Side-chain substitutions in a nanobody against a DUF5655 domain-containing protein

The starting design is a 113-residue nanobody (VHH) that sits on a mostly helical face of a DUF5655 domain-containing protein from unclassified Acidobacteriota. All structures and binding effects described here come from computer prediction, not from experiments.

Target sequence: MEIGIVRNRLTRAIAGARERTQQRRERTVTAGRAYEQFLEVVATPLARQIASSLKAEGYSFTVFTPGGGLRLANDRGRDDFIEFALDAASEPAQVVCRVSHTHGSRTLSDERPVKPHTPPDALTEEDVLAFLLDALEPWIER

Starting nanobody: QVQLQESGGGLVQAGGSLRLSCAASGNPKSIRTMGWYRQAPGKEREFVAAILRAGIAFYADSVKGRFTISRDNAKNTVYLQMNSLKPEDTAVYYCASLQTGYWGQGTQVTVSS

Predicted starting complex, target first:
Amino acid sequence: MEIGIVRNRLTRAIAGARERTQQRRERTVTAGRAYEQFLEVVATPLARQIASSLKAEGYSFTVFTPGGGLRLANDRGRDDFIEFALDAASEPAQVVCRVSHTHGSRTLSDERPVKPHTPPDALTEEDVLAFLLDALEPWIER
Amino acid sequence: QVQLQESGGGLVQAGGSLRLSCAASGNPKSIRTMGWYRQAPGKEREFVAAILRAGIAFYADSVKGRFTISRDNAKNTVYLQMNSLKPEDTAVYYCASLQTGYWGQGTQVTVSS
């Protein structure tokens, strides 16, 4: 009897899809909480230390935390900033930065992970420092 | 592909000095920010110092005033001058290219009391 086999296969496929969807939702919530802790405990304090060190060298940067986010902005640039975001769609979830740089009338931006394939709770202060110093270099070498 | 090779480690008495070197080869034009990290036994690796291609340097608080990072861009070499060494500075010191994620093999620094 072929119809009974088809119904059983469809029922199992639907149950599997629902389970995968629920697991994805749970991972997204967990990643969001880890990201908020990462911003508060690791990324924001480090960005403030970097901004302070750059000020001593004559470079003015401002740390913004709009809506619980984090942006490090070059005070002398119109749209020069590094902004943290969570990529919850990737597996594992990862922390990315939008890096924007305006030269003349042209604004160039890209988005890249702080450390590929690394969730917020696995990022170290070392990882974030390495990313931020590298991302800032084009603004300083001019 | 970047290859990093550290040298200059060794055994030194507390209060002494060492100068570490890190030579970069392979594709050295891709190297921008260079840094030094260290790892003591049983501890996590920690930041020591970094230097931008433009020569601006950053230091961990624990080494500020005692260590000086510098670079020679023509030789693609980064240096770490370590003065007033303390037993707490004992670690394997790693050179790193921050943009590319390449690390050297490490050089042992041992500071005896």

Numbering is sequential along each chain, with no antibody scheme, and residues belong to the nanobody unless labelled as the target's. CDR2 supplies a hydrophobic cluster: L52 lies against target E137 and I140, I56 against target E57, Y59 and I140, and F58 against target S53, L54 and L133. Around it, R32, R45 and R53 form salt bridges with target D134, E126 and E141, respectively, and T33 hydrogen-bonds to target E137. Framework residues Y37 and F47 and CDR3 residues L98 and Q99 line the target helix from E126 to D134.

Each mutant is built from and compared with the parent sequence, meaning the best design so far.

(1) For the T33G+R53K+F58I mutant, predicted binding to the target improves. Positions 33 and 53 give up their hydrogen bonds to target E137, the salt bridge to target E141 goes, and the smaller I58 settles against target I50 and S53. The nanobody shifts, so that Y59 and D61 gain backbone hydrogen bonds to target S53 and Q49, and R32 pairs with target E137. The new seating may outweigh the losses, though no single substitution can be credited. All three carry forward.

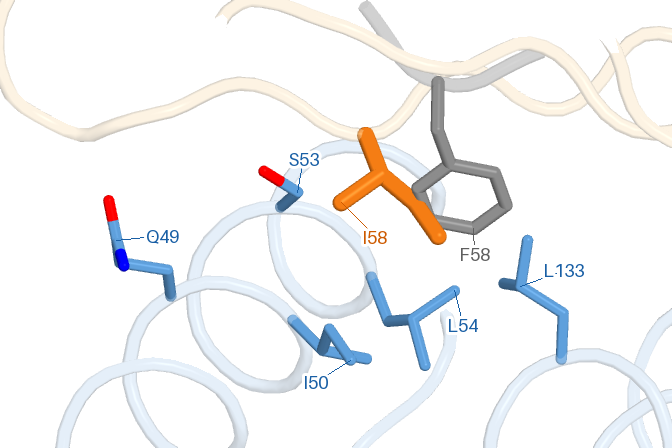
F58I beside target Q49, I50, S53, L54 and L133, with the old side chain in gray, the new one in orange and target residues in blue. Only one of the repeated predictions is pictured each time, with dashes for its possible hydrogen bonds; a bond that most other predictions lack is treated as absent in the text.

(2) With L52I+I56S+L98F, the nanobody is predicted to bind far more weakly than the parent sequence. In the parent, L52 touches target L133 and I140, I56 covers target Y59 and I140, and L98 meets target L129 and L133. The mutant cannot be placed reliably, so its contacts are unknown. Serine removes nonpolar surface while the other two substitutions reshape it, and any of them could be responsible.

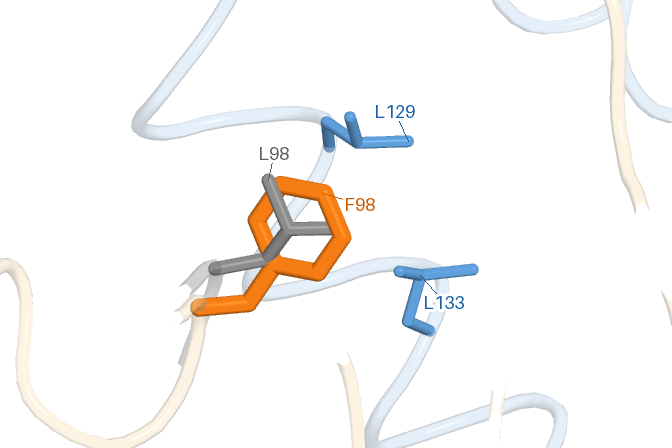
L98F laid onto the parent's pose, near target L129 and L133.

(3) The binder is changed by I31L+K53L+I56V, and the expected result is severely impaired binding. Neither I31 in CDR1 nor K53 in CDR2 has a lasting target contact in the parent, and no dependable complex emerges for the mutant. Valine may fall short of target Y59 and I140, but the other substitutions could also disturb the loops.

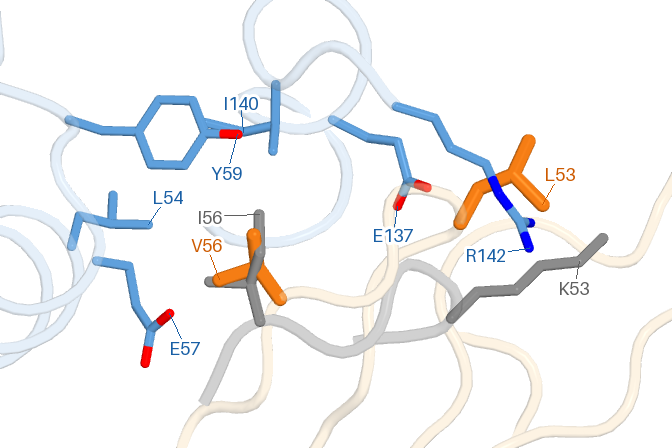
I56V and K53L with target L54, E57, Y59, E137, I140 and R142.

(4) With I58W, modelled binding goes down sharply. I58 fits against I50 and S53 on a target helix, whereas the tryptophan mutant finds no well-defined position. Both side chains are hydrophobic, so the likely trouble is the size and shape of the indole ring.

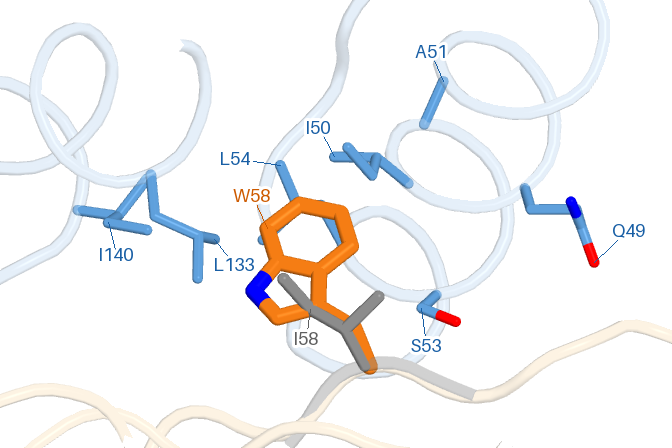
I58W overlaid on the parent's pose, among target residues including I50, S53, L54 and L133.

(5) Binding to the target under I56Y is predicted to be greatly impaired. I56 sits where target E57, Y59 and I140 come together. The mutant's placement is uncertain, but a long, flat ring ending in a hydroxyl plausibly fits this junction less well than a compact aliphatic group.

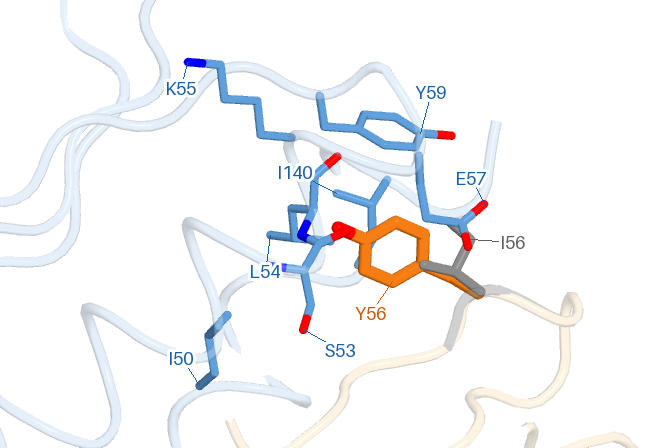
I56Y set on the parent's pose, with nearby target residues including E57, Y59 and I140.

(6) The model suggests that A57G+I58F+Q99A hinders recognition of the target. The restored F58 reaches target L54 and L133 again, and K53 gains a backbone hydrogen bond to target E137. However, Y59, D61 and K64 lose their hydrogen bonds to target S53, Q49 and S52. A99 loses glutamine's hydrogen bond to target D134, and G57 drops alanine's glancing contacts. The lost polar contacts may cost more than the ring adds, but the three effects cannot be separated.

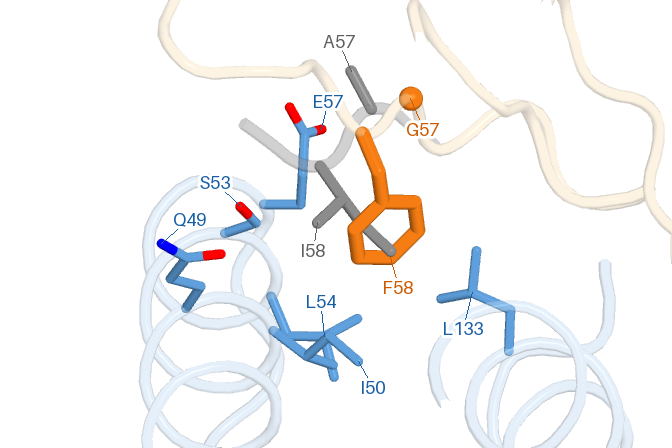
I58F and A57G alongside target Q49, I50, S53, L54, E57 and L133.

(7) For the I58Q mutant, computed binding deteriorates badly. Glutamine puts a flexible polar amide where isoleucine meets target I50 and S53, and no convincing bound arrangement results. Burying an amide without suitable hydrogen-bond partners is costly, which suggests that this site prefers a nonpolar occupant.

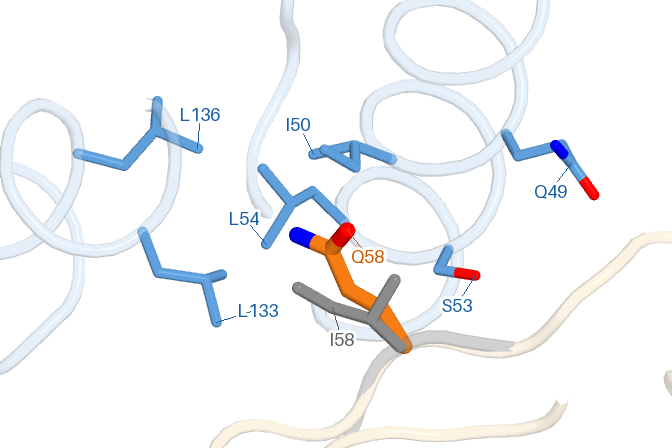
I58Q laid onto the parent's pose, near target residues including I50, S53 and L54.

(8) The I56M+I58L+L98K mutant is expected to bind much more weakly than the parent sequence. Both CDR2 isoleucines lose their beta branching, and a charge replaces the leucine beside target L129 and L133. Lysine looks poorly suited to that nonpolar patch, but with three substitutions and no trustworthy complex, the cause stays open.

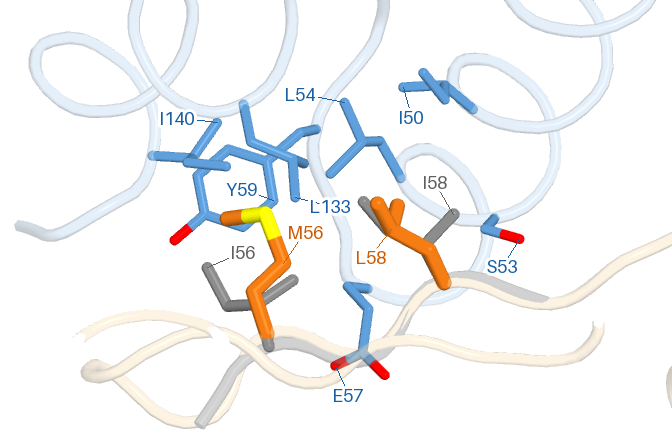
I56M and I58L on the parent's pose, with target residues including I50, S53, Y59 and I140.

(9) The binder is changed by L52F, and what follows is a large predicted gain in binding. Leucine reaches only target L133 and I140, while phenylalanine keeps both and adds target L54, L136 and E137. The ring appears to fill a hydrophobic hollow between the target's helices. K53 and A54 also gain backbone hydrogen bonds to target E137, and A50 meets target L129, although R32 lets go of target E137 and L98 of target L133. L52F joins the parent sequence.

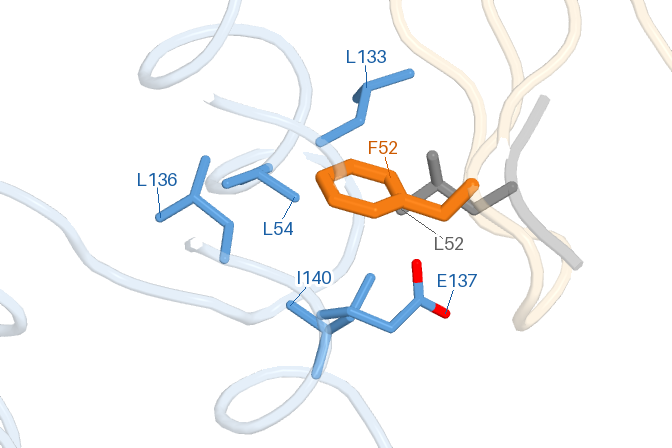
L52F among target L54, L133, L136, E137 and I140.

(10) With R32E+I51T+I58F, predicted binding goes down steeply. R32E replaces the salt bridge to target D134 with a potentially repulsive acid. I51T alters a residue that only grazes target L133, and I58F adds bulk beside target I50 and S53. The charge reversal is a natural suspect, but it is not tested alone and the mutant's docking is unresolved.

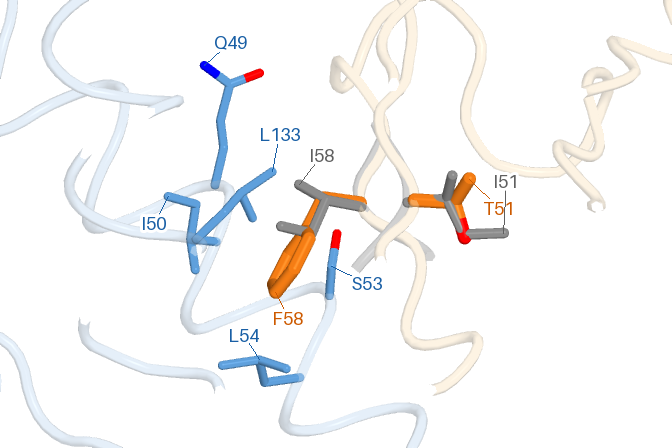
I58F and I51T overlaid on the parent's pose, beside target Q49, I50, S53, L54 and L133.

(11) Under R32P, modelled binding to the target is heavily impaired. The salt bridge to target D134 disappears, and proline makes no stable contact in its place. A50 also leaves target L129, and Q99 loses its hydrogen bond to the backbone of target A130. Both the missing charge and proline's constraint on the CDR1 backbone could contribute.

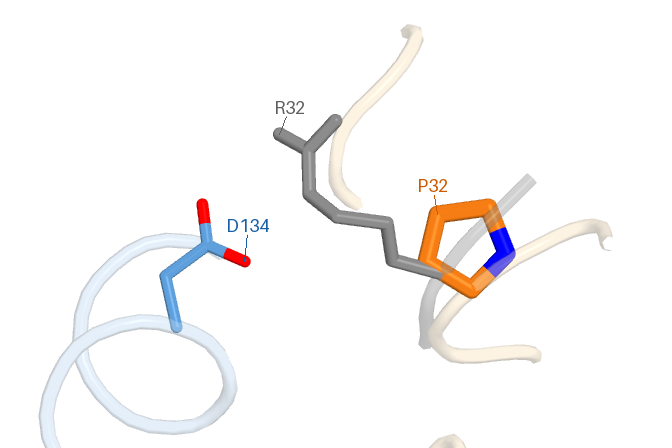
R32P next to target D134.

(12) The model suggests that F52V strongly hinders recognition of the target. Valine retains target L133 and I140 and picks up target E141, but no longer reaches target L54, L136 or E137. The backbone hydrogen bonds from K53 and A54 go too, as does the contact between A50 and target L129. This largely reverses the gains of L52F, supporting the idea that the ring both fills the hollow and seats CDR2.

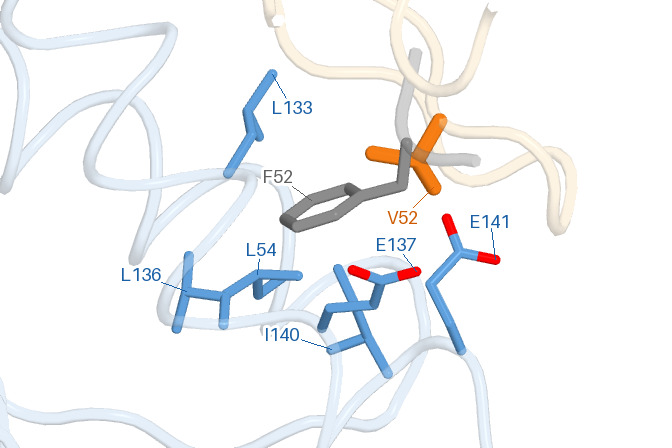
F52V with target L54, L133, L136, E137, I140 and E141.

(13) For the R32Y+K53G+Q99N mutant, binding is predicted to deteriorate greatly. In the parent, R32 and Q99 both hold target D134, while K53 makes a backbone hydrogen bond to target E137. Tyrosine lacks the charge, asparagine has less reach, and glycine may loosen CDR2. No reliable structure is available to distinguish these explanations.

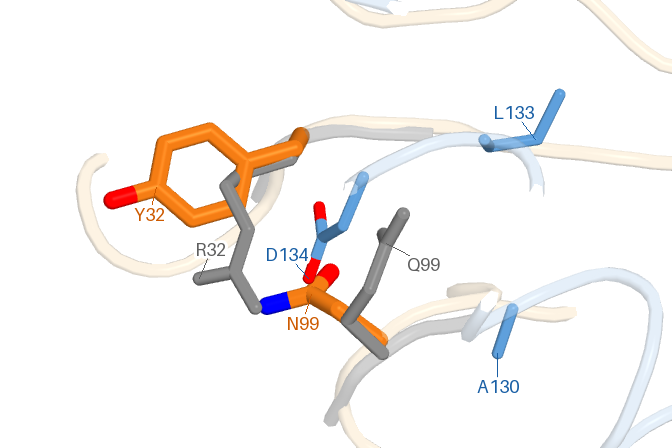
Q99N and R32Y placed on the parent's pose, near target A130, L133 and D134.

(14) With A50G+I58W+L98S, the nanobody is computed to bind far more weakly than the parent sequence. A50 and L98 both rest on target L129 in the parent, and their replacements offer it less nonpolar surface. The mutant has no settled orientation. Since I58W alone is damaging in an earlier parent, this says little about the other two substitutions.

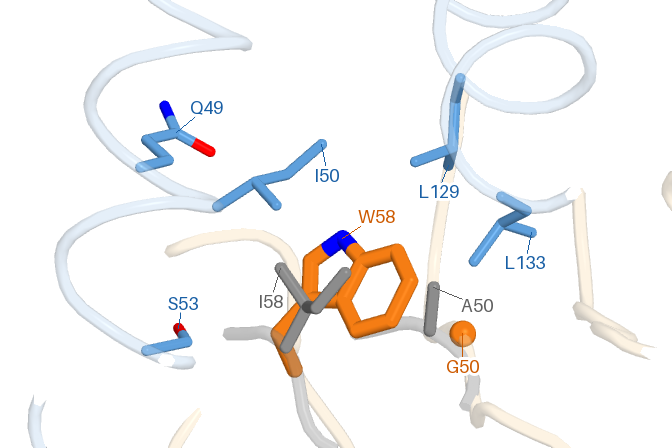
I58W and A50G with target Q49, I50, S53, L129 and L133.

(15) The binder is changed by A57G, and the predicted result is enhanced binding. Alanine and glycine both merely brush target S53, and the contact gained elsewhere is between D61 and target Q49. The contacts explain little here, though glycine may let the backbone beside I58 relax. The result also hints that A57G is not the liability in mutant 6, albeit in a different parent. A57G carries forward.

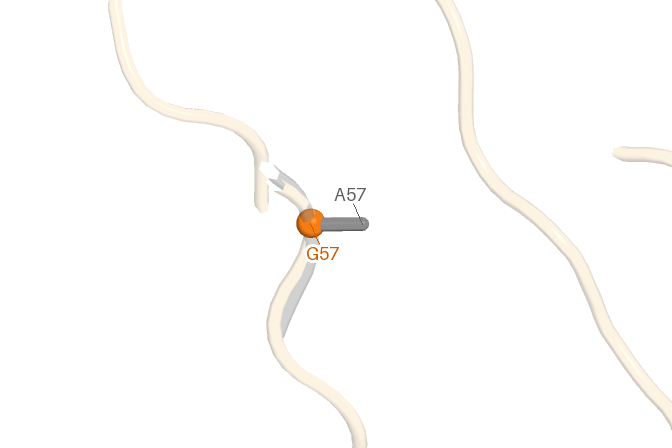
A57G, with no target residue close enough to be drawn.

(16) With G57N+I58K+L98K, expected binding falls a long way. In the parent, I58 contacts target I50, S53 and L54, and L98 contacts target L129 and A130. Lysines would bring charge to both largely nonpolar patches, while asparagine removes glycine's freedom. The complex is too uncertain to show which matters most.

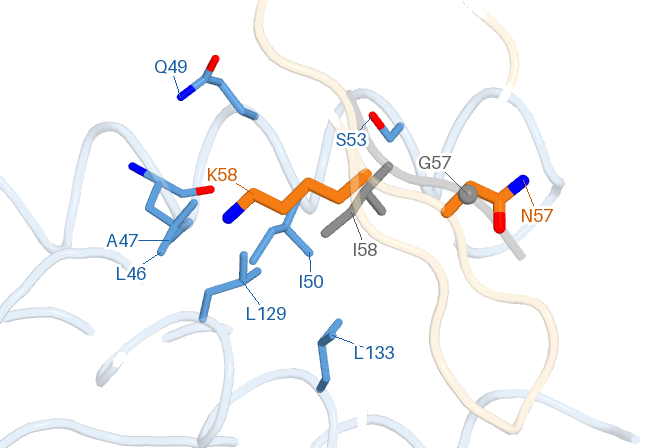
I58K and G57N laid onto the parent's pose, with target residues including Q49, I50, S53 and L133.

(17) Binding under A50L is predicted to be severely impaired. Leucine keeps alanine's contact with target L129 and adds target L133. However, Y37 loses its hydrogen bond to target E125 and its contact with target L129, and D61 loses its backbone hydrogen bond to target Q49. The larger side chain probably props the framework away from the target, so a local gain in packing becomes a net loss.

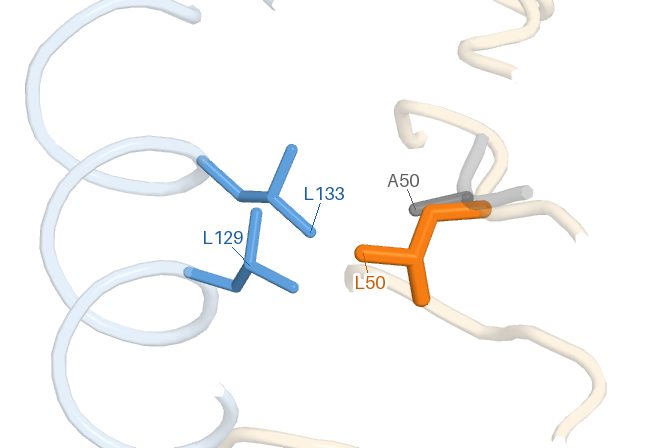
A50L beside target L129 and L133.

(18) The model suggests that I58V leaves recognition of the target about the same. Valine touches target I50, S53 and L54 just as isoleucine does, so the extra carbon seems dispensable when the branched, nonpolar shape is kept. The parent sequence retains I58.

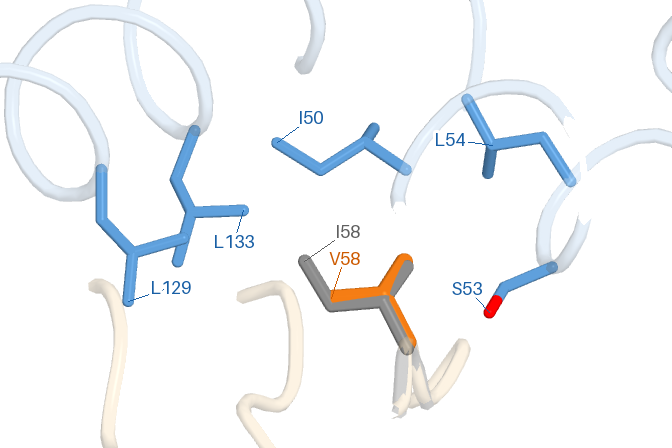
I58V with target I50, S53, L54, L129 and L133.

The best design overall is mutant 15, which carries T33G+L52F+R53K+A57G+F58I relative to the start. It is predicted to bind far better than the starting nanobody, and its interface is modelled with confidence.

Final sequence: QVQLQESGGGLVQAGGSLRLSCAASGNPKSIRGMGWYRQAPGKEREFVAAIFKAGIGIYADSVKGRFTISRDNAKNTVYLQMNSLKPEDTAVYYCASLQTGYWGQGTQVTVSS

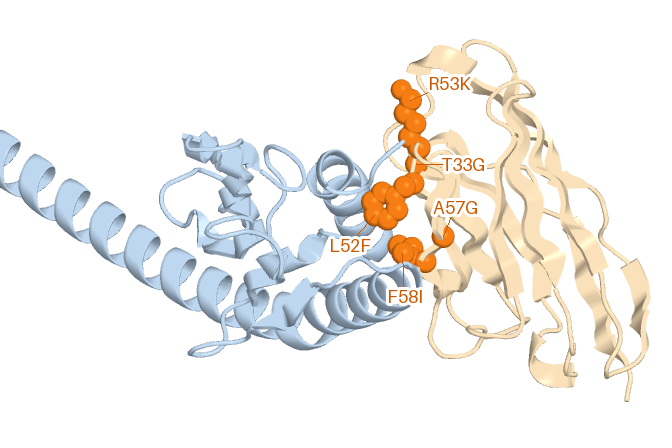
The whole final complex, with the target in pale blue, the nanobody in pale orange and side chains that differ from the start as orange spheres.

For this target, the predictions favor a closely fitted hydrophobic CDR2. Position 52 does best with phenylalanine, which spans target L54, L133, L136 and I140. Position 58 suits a compact, beta-branched isoleucine or valine against target I50, S53 and L54. Isoleucine remains the choice at 56, beside target Y59 and I140, while alanine at 50 and glycine at 57 appear to let the surfaces settle together.

Around that core, the favored design engages the target's acidic residues: R32 and Q99 hold target D134, and K53 and A54 make backbone hydrogen bonds to target E137. L98 covers target L129 and A130. Y37 and R45 engage target E125 and E126, and Y59, D61 and K64 hydrogen-bond along the neighboring target helix, although none of these five is varied.

The predictions argue most directly against a small side chain at 52, leucine at 50, tyrosine at 56, tryptophan or glutamine at 58, and proline at 32. An acid at 32 and lysine at 58 or 98 also look worth avoiding, though that evidence comes only from combined substitutions.